The target is an antitoxin SocA-like Panacea domain-containing protein from Acinetobacter.

Target sequence: MPINALDVANYLLWAEDRLEGSEGITPLKLQKLVYYCQGFHLAMFDQLLFPEKIEAWLHGPVVPELYHHFKESKDSIVPTPSHLEINGLTEPQIELLDDVLETYGQFSAWRLRNMTHEEAPWKNAYKQGCNNEISIDDMKAYFQTQLES

Starting minibinder: RKRIKKSEETERERFELKIEKEGRKYIKENGIPPSEEEMDEFFEKVFENGEELSEEEAIEKMKKYLKQ

This is the structural model for those sequences.
Amino acid sequence: MPINALDVANYLLWAEDRLEGSEGITPLKLQKLVYYCQGFHLAMFDQLLFPEKIEAWLHGPVVPELYHHFKESKDSIVPTPSHLEINGLTEPQIELLDDVLETYGQFSAWRLRNMTHEEAPWKNAYKQGCNNEISIDDMKAYFQTQLES
Amino acid sequence: RKRIKKSEETERERFELKIEKEGRKYIKENGIPPSEEEMDEFFEKVFENGEELSEEEAIEKMKKYLKQ
């Protein structure tokens, strides 16, 4: 089965829960981390990690399918899966997801949102009142600049 | 393998994270329905003029906002 955005989200929730000092991930923060995973995957591997589109919303990049999945929840923290059954992630993909979590998981949801507002992919796509798709080419180009030389 | 560039967490970023954590704690302790979007709007409103607030001032503003 191909990996989808929810599979990535579930991995991040599971991995974060296993970190020392884990406090959980809010829905907005989860959206940003999933976005960073796709961006870095494009930069590192020139391939999509998941097929779902990412849109430029007022509060930053959003995967609409994930938004609707978690929208019914009233919790500020997304529930952690009790076990992980993601069989489609390769070892290099897991390393990337762990690196994204380590690098960006230290920031508040609000800080991550503000960071995305200053980055080309969201800036180029965002228009008030629209839910424009964030460009795959823009993500690849931007996140390539965020890799070590 | 290429690695993601690391940046040092700034004093401002640590402050923001602490206020976020205090807000989540306050919501939980007071039975307030959680809303990440409301927390995001809170940060925009509290900091919209670029004023530098103490931790205590920011927490008090957050609590007033959440009581509305």

All structures and shifts in binding described here come from a computational model judging predicted interfaces, and none is measured.

## Candidate 1: I4M, E20A

With I4M and E20A introduced, the binder's predicted affinity falls. In the starting design, Ile4 of the binder's N-terminal loop rests against target Phe40, Asp99, Val100 and Thr103, while Glu20 in binder helix 1 hydrogen-bonds to the backbone of target Ala109. The variant cannot be placed reliably on the target, so neither change can be singled out. The starting design remains the current lead.

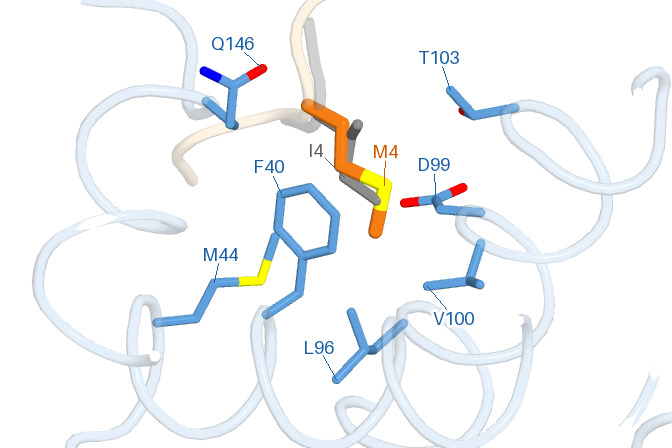
I4M near target Phe40, Asp99, Val100 and Thr103, with the old side chain gray, the new one orange and target residues blue. Here and below, any dashes link polar atoms that lie close in one sampled model; the text counts only contacts that most of the models share.

## Candidate 2: E16Y, R24K

The binder is altered by E16Y and R24K, and its modelled grip loosens. Both positions are in helix 1, where Glu16 lies against target Trp110 and Arg24 forms a salt bridge with target Glu23. Again no trustworthy binding geometry emerges, leaving no new contacts to explain the loss. Both changes are dropped.

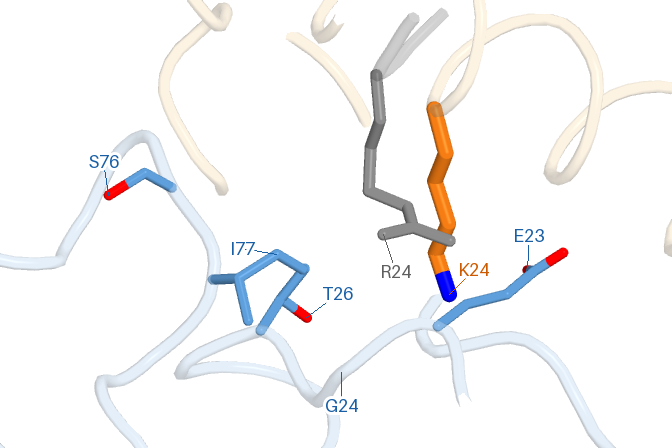
R24K with target Glu23, Thr26, Ser76 and Ile77.

## Candidate 3: I4R, E41Y, F47L

In the I4R, E41Y and F47L variant, the binder's hold is predicted to be weaker. I4R puts a charge where the binder meets target Phe40 and Val100. In binder helix 2, F47L removes a ring that touches target Trp110, while Glu41 only grazes target His59. Disturbed nonpolar packing is a plausible cause, but the variant's placement is too uncertain to tell, and it is set aside.

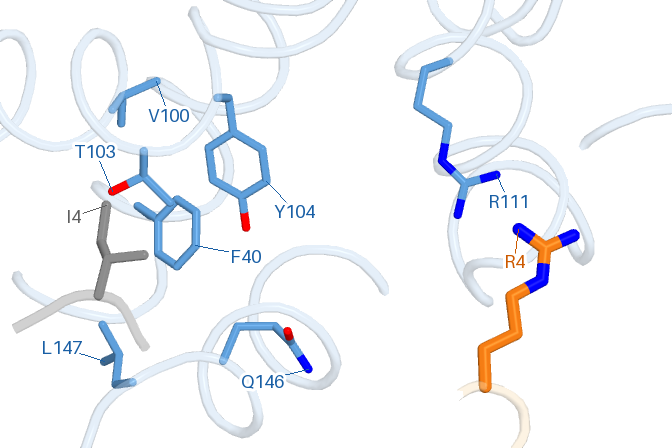
I4R, with the variant superposed on the earlier design's pose, near target Phe40, Val100, Thr103 and Tyr104.

## Candidate 4: D40L

Following D40L, the complex is computed to be more stable. Asp40, in binder helix 2, makes a hydrogen bond to target His59 and a salt bridge to target Arg113. Leucine gives up both and settles among target Leu28, His59 and Trp110. Those side chains offer plenty of nonpolar surface, and covering it is apparently worth more than the polar bonds, which must compete with water. This candidate becomes the current lead.

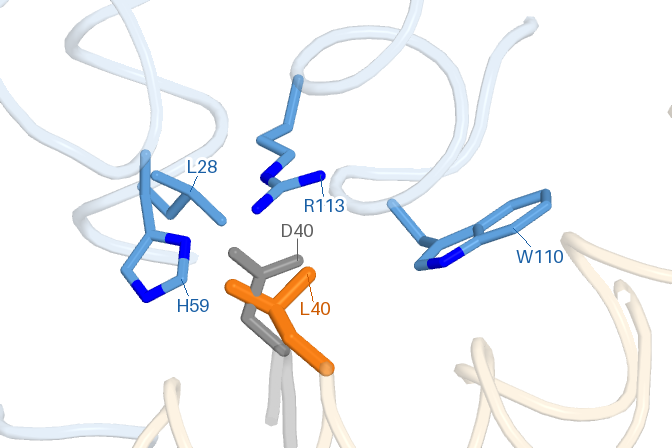
D40L among target Leu28, His59, Trp110 and Arg113.

## Candidate 5: I4P, Y26F, F43L

The I4P, Y26F and F43L mutant is expected to bind about as well as the current lead. Binder Pro4 still meets target Phe40, Asp99 and Thr103, though it misses Val100. Binder Leu43 keeps the contact with target Trp110, and position 26 has no lasting partner either way. Target Asp99 also trades its salt bridge with binder Lys6 for one with Arg1. Nothing is carried forward.

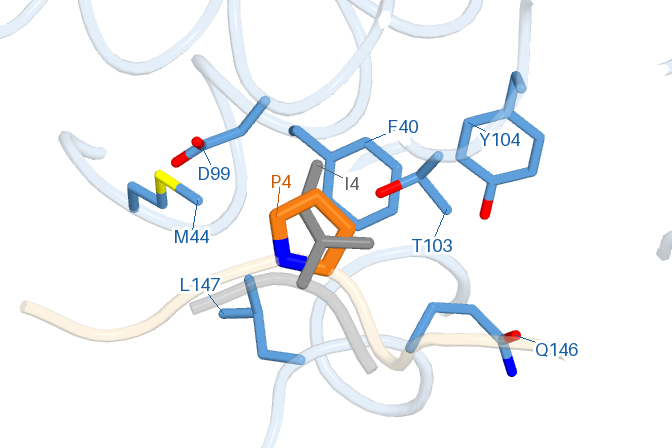
I4P beside target Phe40, Asp99 and Thr103.

## Candidate 6: R3Y, K6S, E48I

With R3Y, K6S and E48I introduced, predicted affinity drops. Binder Tyr3 reaches target Met44 and Glu95, and binder Ile48 touches target Trp110 as the glutamate does. Shortening binder Lys6 to serine removes its bonds to target Asp99 and Thr103, but binder Lys2 picks these up. The contacts therefore do not clearly explain the result, and the current lead stays.

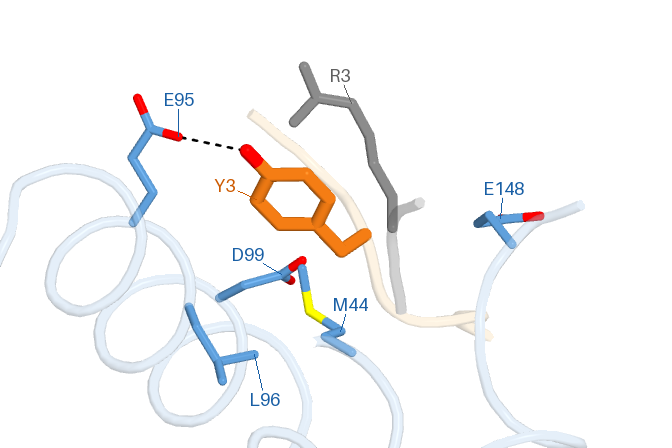
R3Y near target Met44, Glu95, Asp99 and Glu148.

## Candidate 7: R24K

The binder is altered by R24K alone, which loosens its predicted grip. In the current lead, Arg24 leans on target Ile77. Lysine only brushes that residue and target Glu23, Gly24 and Thr26, and binder Glu20 loses its packing against target Ala109. Since the charge is preserved, this position probably needs a side chain shaped to make steady contact. The change is rejected.

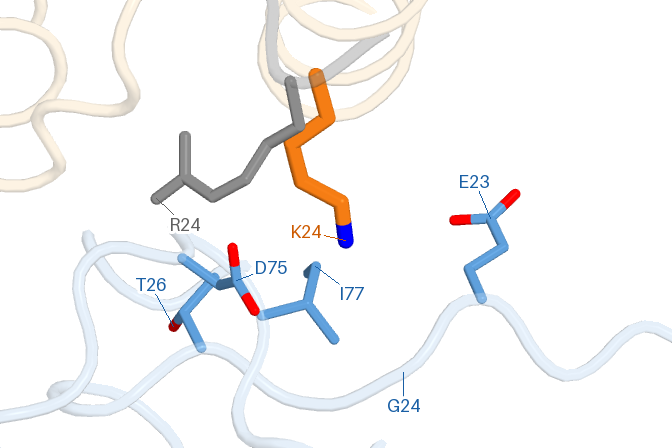
R24K beside target Glu23, Gly24, Thr26 and Ile77.

## Candidate 8: S35H

In the S35H variant, the modelled hold is essentially unchanged. Binder position 35 lies in the loop before helix 2, and neither serine nor histidine engages the target consistently there, which likely explains the indifference. Serine stays.

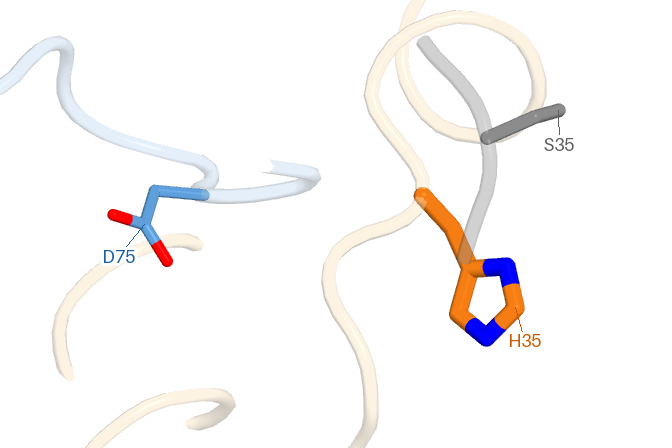
S35H with target Asp75.

## Candidate 9: E9I, P34H

Following E9I and P34H, the predicted complex is more stable. Binder Glu9, in the N-terminal loop, touches target Gln106, and isoleucine extends that contact to the ring of target Phe107. Binder position 34 only skims the target near Asp75, before and after. The added nonpolar packing is the more visible explanation, although the changes are not tested separately. Both enter the current lead.

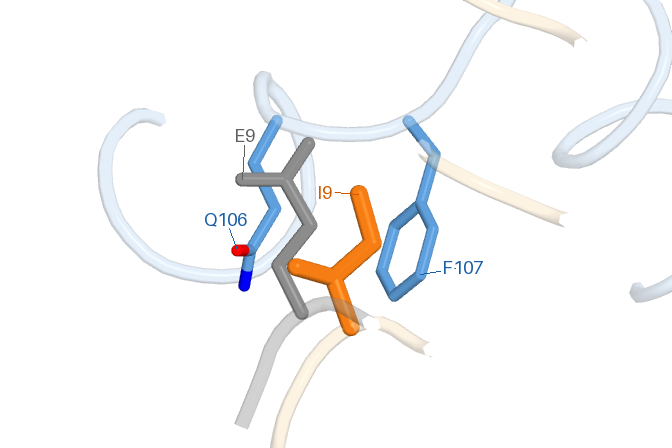
E9I against target Gln106 and Phe107.

## Candidate 10: I4P, E13Q

The I4P and E13Q mutant is predicted to bind much as the current lead does. Binder Pro4 keeps target Phe40 and Asp99 but loses Val100 and Thr103, perhaps offset by a new salt bridge from binder Arg1 to target Asp99. In helix 1, Gln13 lies against target Phe107 and Arg111 just as glutamate does, so its charge seems dispensable. Neither change is kept.

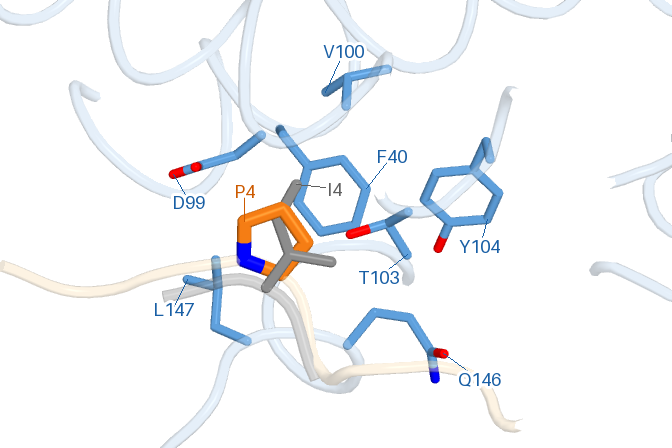
I4P with target Phe40, Asp99, Val100 and Thr103.

## Candidate 11: R3F, I4S, E16Q

With R3F, I4S and E16Q introduced, computed affinity falls sharply. The binder's loop slips by one residue: Phe3 takes over Ile4's site around target Phe40, Ser4 takes Lys5's backbone bond to target Gln146, and Lys2 takes Arg3's to target Glu148. Binder Gln16 also gives up the glutamate's salt bridge to target Arg111.

A small polar serine probably cannot hold the nonpolar site against a neighboring phenylalanine. Either the slip or the lost salt bridge could be costly, and the candidate is discarded.

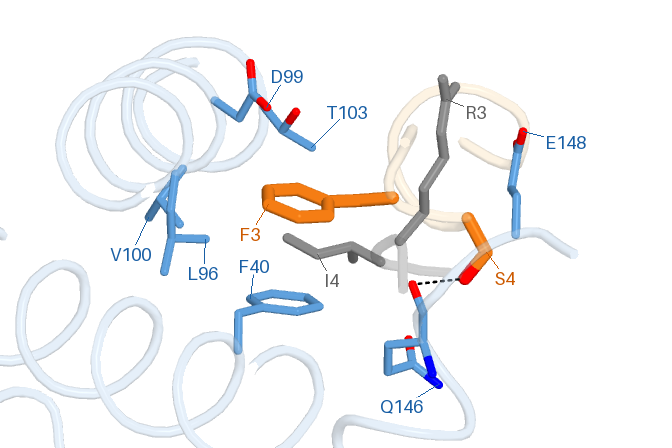
R3F and I4S, with the old binder superposed on the new pose, near target Phe40, Leu96, Gln146 and Glu148.

## Candidate 12: I4P

The binder is altered by I4P alone, and its expected grip stays about as it was. Proline retains target Phe40 and Asp99 while letting go of Val100 and Thr103. Its compact nonpolar ring also restricts the backbone, which may make up for the shorter reach. The change is not adopted here.

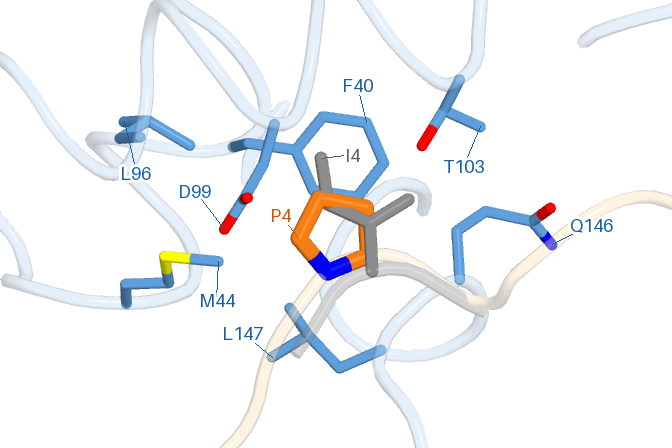
I4P near target Phe40, Met44, Leu96 and Asp99.

## Candidate 13: S7L

In the S7L variant, the binder's predicted hold is stronger. Ser7, in the N-terminal loop, hardly reaches target Gln106. Leucine nestles against target Thr103, Tyr104 and Phe107, and its backbone hydrogen-bonds to Gln106. Filling this largely aromatic patch seems to outweigh the loss of a salt bridge between binder Lys6 and target Glu102. S7L joins the current lead.

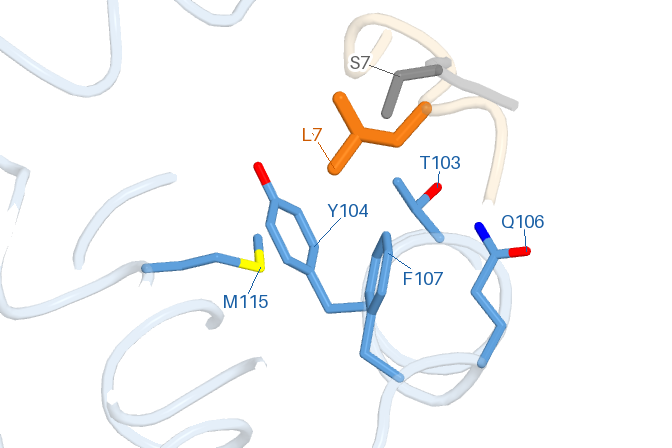
S7L among target Thr103, Tyr104, Gln106 and Phe107.

## Candidate 14: I4P, R24H, E44D

Following I4P, R24H and E44D, the modelled complex gains stability. Binder His24 exchanges arginine's contacts with target Glu23 and Ile77 for a seat against Thr26 and Ser76, hydrogen-bonding to the latter. In binder helix 2, where Glu44 only grazes target Trp110, the shorter Asp44 hydrogen-bonds to it and forms a salt bridge with target Arg113. Binder Pro4 sits against target Phe40, Met44, Leu96 and Asp99.

I4P alone is neutral in candidate 12, so the new polar bonds are the likelier source of the gain, though neither R24H nor E44D is isolated. All three changes are carried forward.

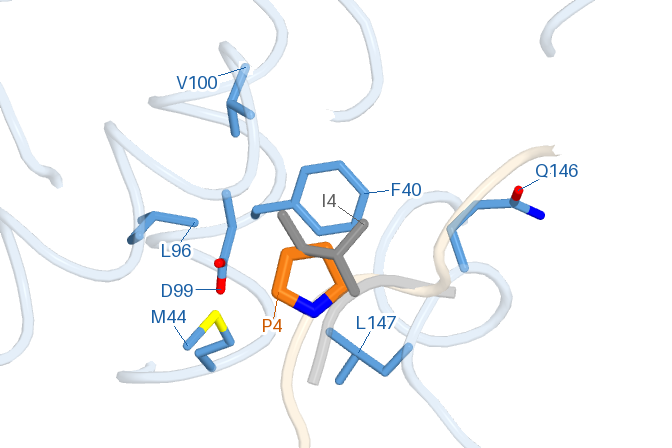
I4P against target Phe40, Met44, Leu96 and Asp99.

## Candidate 15: L7W, E16K

The L7W and E16K mutant is expected to bind far less avidly than the current lead. Binder Trp7 keeps target Thr103, Tyr104 and Phe107 and reaches Met115, but loses the backbone bond to Gln106. Binder Lys16 replaces the salt bridge to target Arg111 with a like charge. Binder Pro4, Glu13 and Glu20 shed contacts too, so excess bulk, repulsion or both may be unsettling the interface. Neither change is kept.

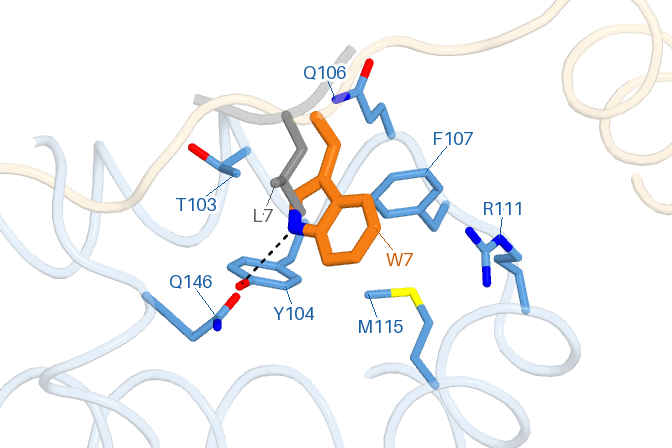
L7W with target Thr103, Tyr104, Phe107 and Met115.

## Candidate 16: R3F, H34V

With R3F and H34V introduced, predicted affinity holds steady. Binder Phe3 loses arginine's salt bridge to target Asp99 but preserves the backbone pairing with target Glu148. Unlike in candidate 11, the loop stays in register, perhaps because position 4 remains nonpolar. Binder Val34 gives up histidine's contact with target Ser76. With no net gain, the current lead stands.

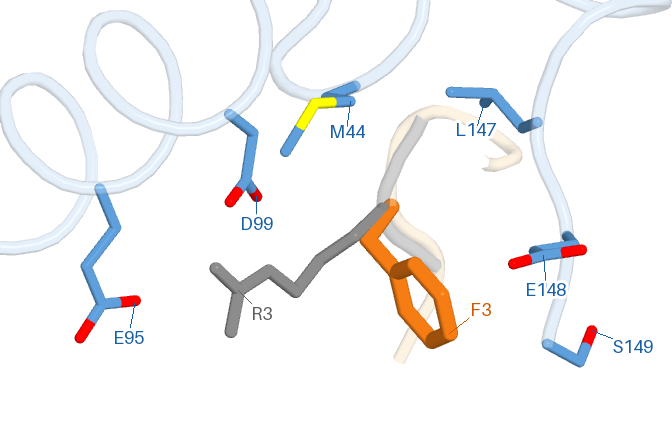
R3F near target Asp99, Glu148 and Ser149.

## Candidate 17: R1H

The binder is altered by R1H, leaving its computed grip much the same. Arg1 touches target Met44 and Phe45 and hydrogen-bonds to the Met44 backbone, whereas histidine finds no stable partner. Chain ends are often mobile, so these contacts may be worth little, or a new hydrogen bond from binder Glu37 to target His59 may compensate. Arginine stays.

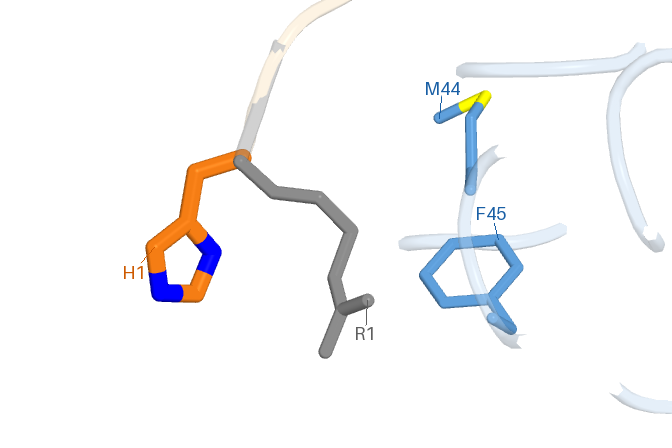
R1H beside target Met44 and Phe45.

## Candidate 18: F43L

In the F43L variant, the predicted hold is about equal to the current lead's. Either side chain rests on target Trp110 from binder helix 2, suggesting that nonpolar bulk suffices here without an aromatic ring. Phenylalanine is retained.

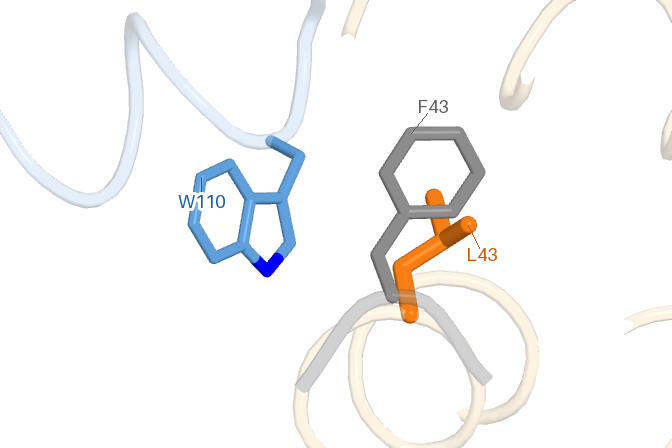
F43L against target Trp110.

## What the predictions favor

The best design overall is candidate 14, carrying I4P, S7L, E9I, R24H, P34H, D40L and E44D. Its interface is confidently modelled, and it is predicted to bind far better than the starting design.

Final sequence: RKRPKKLEITERERFELKIEKEGHKYIKENGIPHSEEEMLEFFDKVFENGEELSEEEAIEKMKKYLKQ

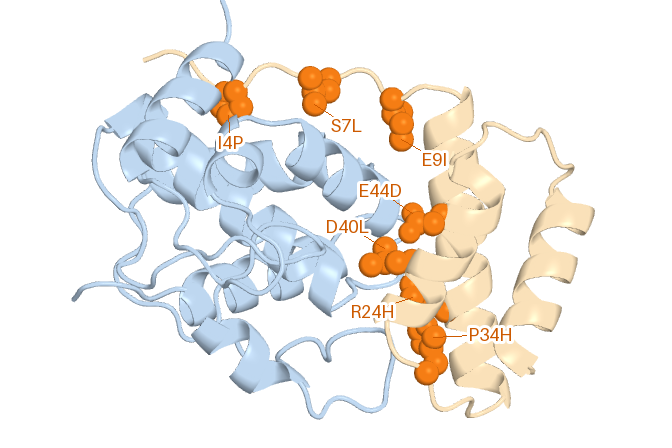
The whole final complex, with the target pale blue, the binder pale orange and side chains that differ from the start as orange spheres.

The predictions most clearly favor leucine at binder position 7, against target Thr103, Tyr104 and Phe107, and at binder position 40, among target Leu28, His59 and Trp110. Each helps as a single change. In the binder's loop they also favor isoleucine or proline at position 4, facing target Phe40, and backbone pairing from positions 3 and 5 to target Glu148 and Gln146.

Around target Trp110, the favored binder has nonpolar residues at 43 and 47, with acids at 16 and 44 to meet target Arg111 and Arg113. Binder Ile9 near target Phe107 and binder His24 near target Ser76 also look useful, although, like Asp44, they are supported only in combination. Binder positions 1 and 35 tolerate the histidines tried there.

The predictions argue against lysine at binder position 24. Less certainly, because other changes accompany them, they also disfavor methionine, arginine or serine at 4, tryptophan at 7, and removing or reversing the negative charge at 16.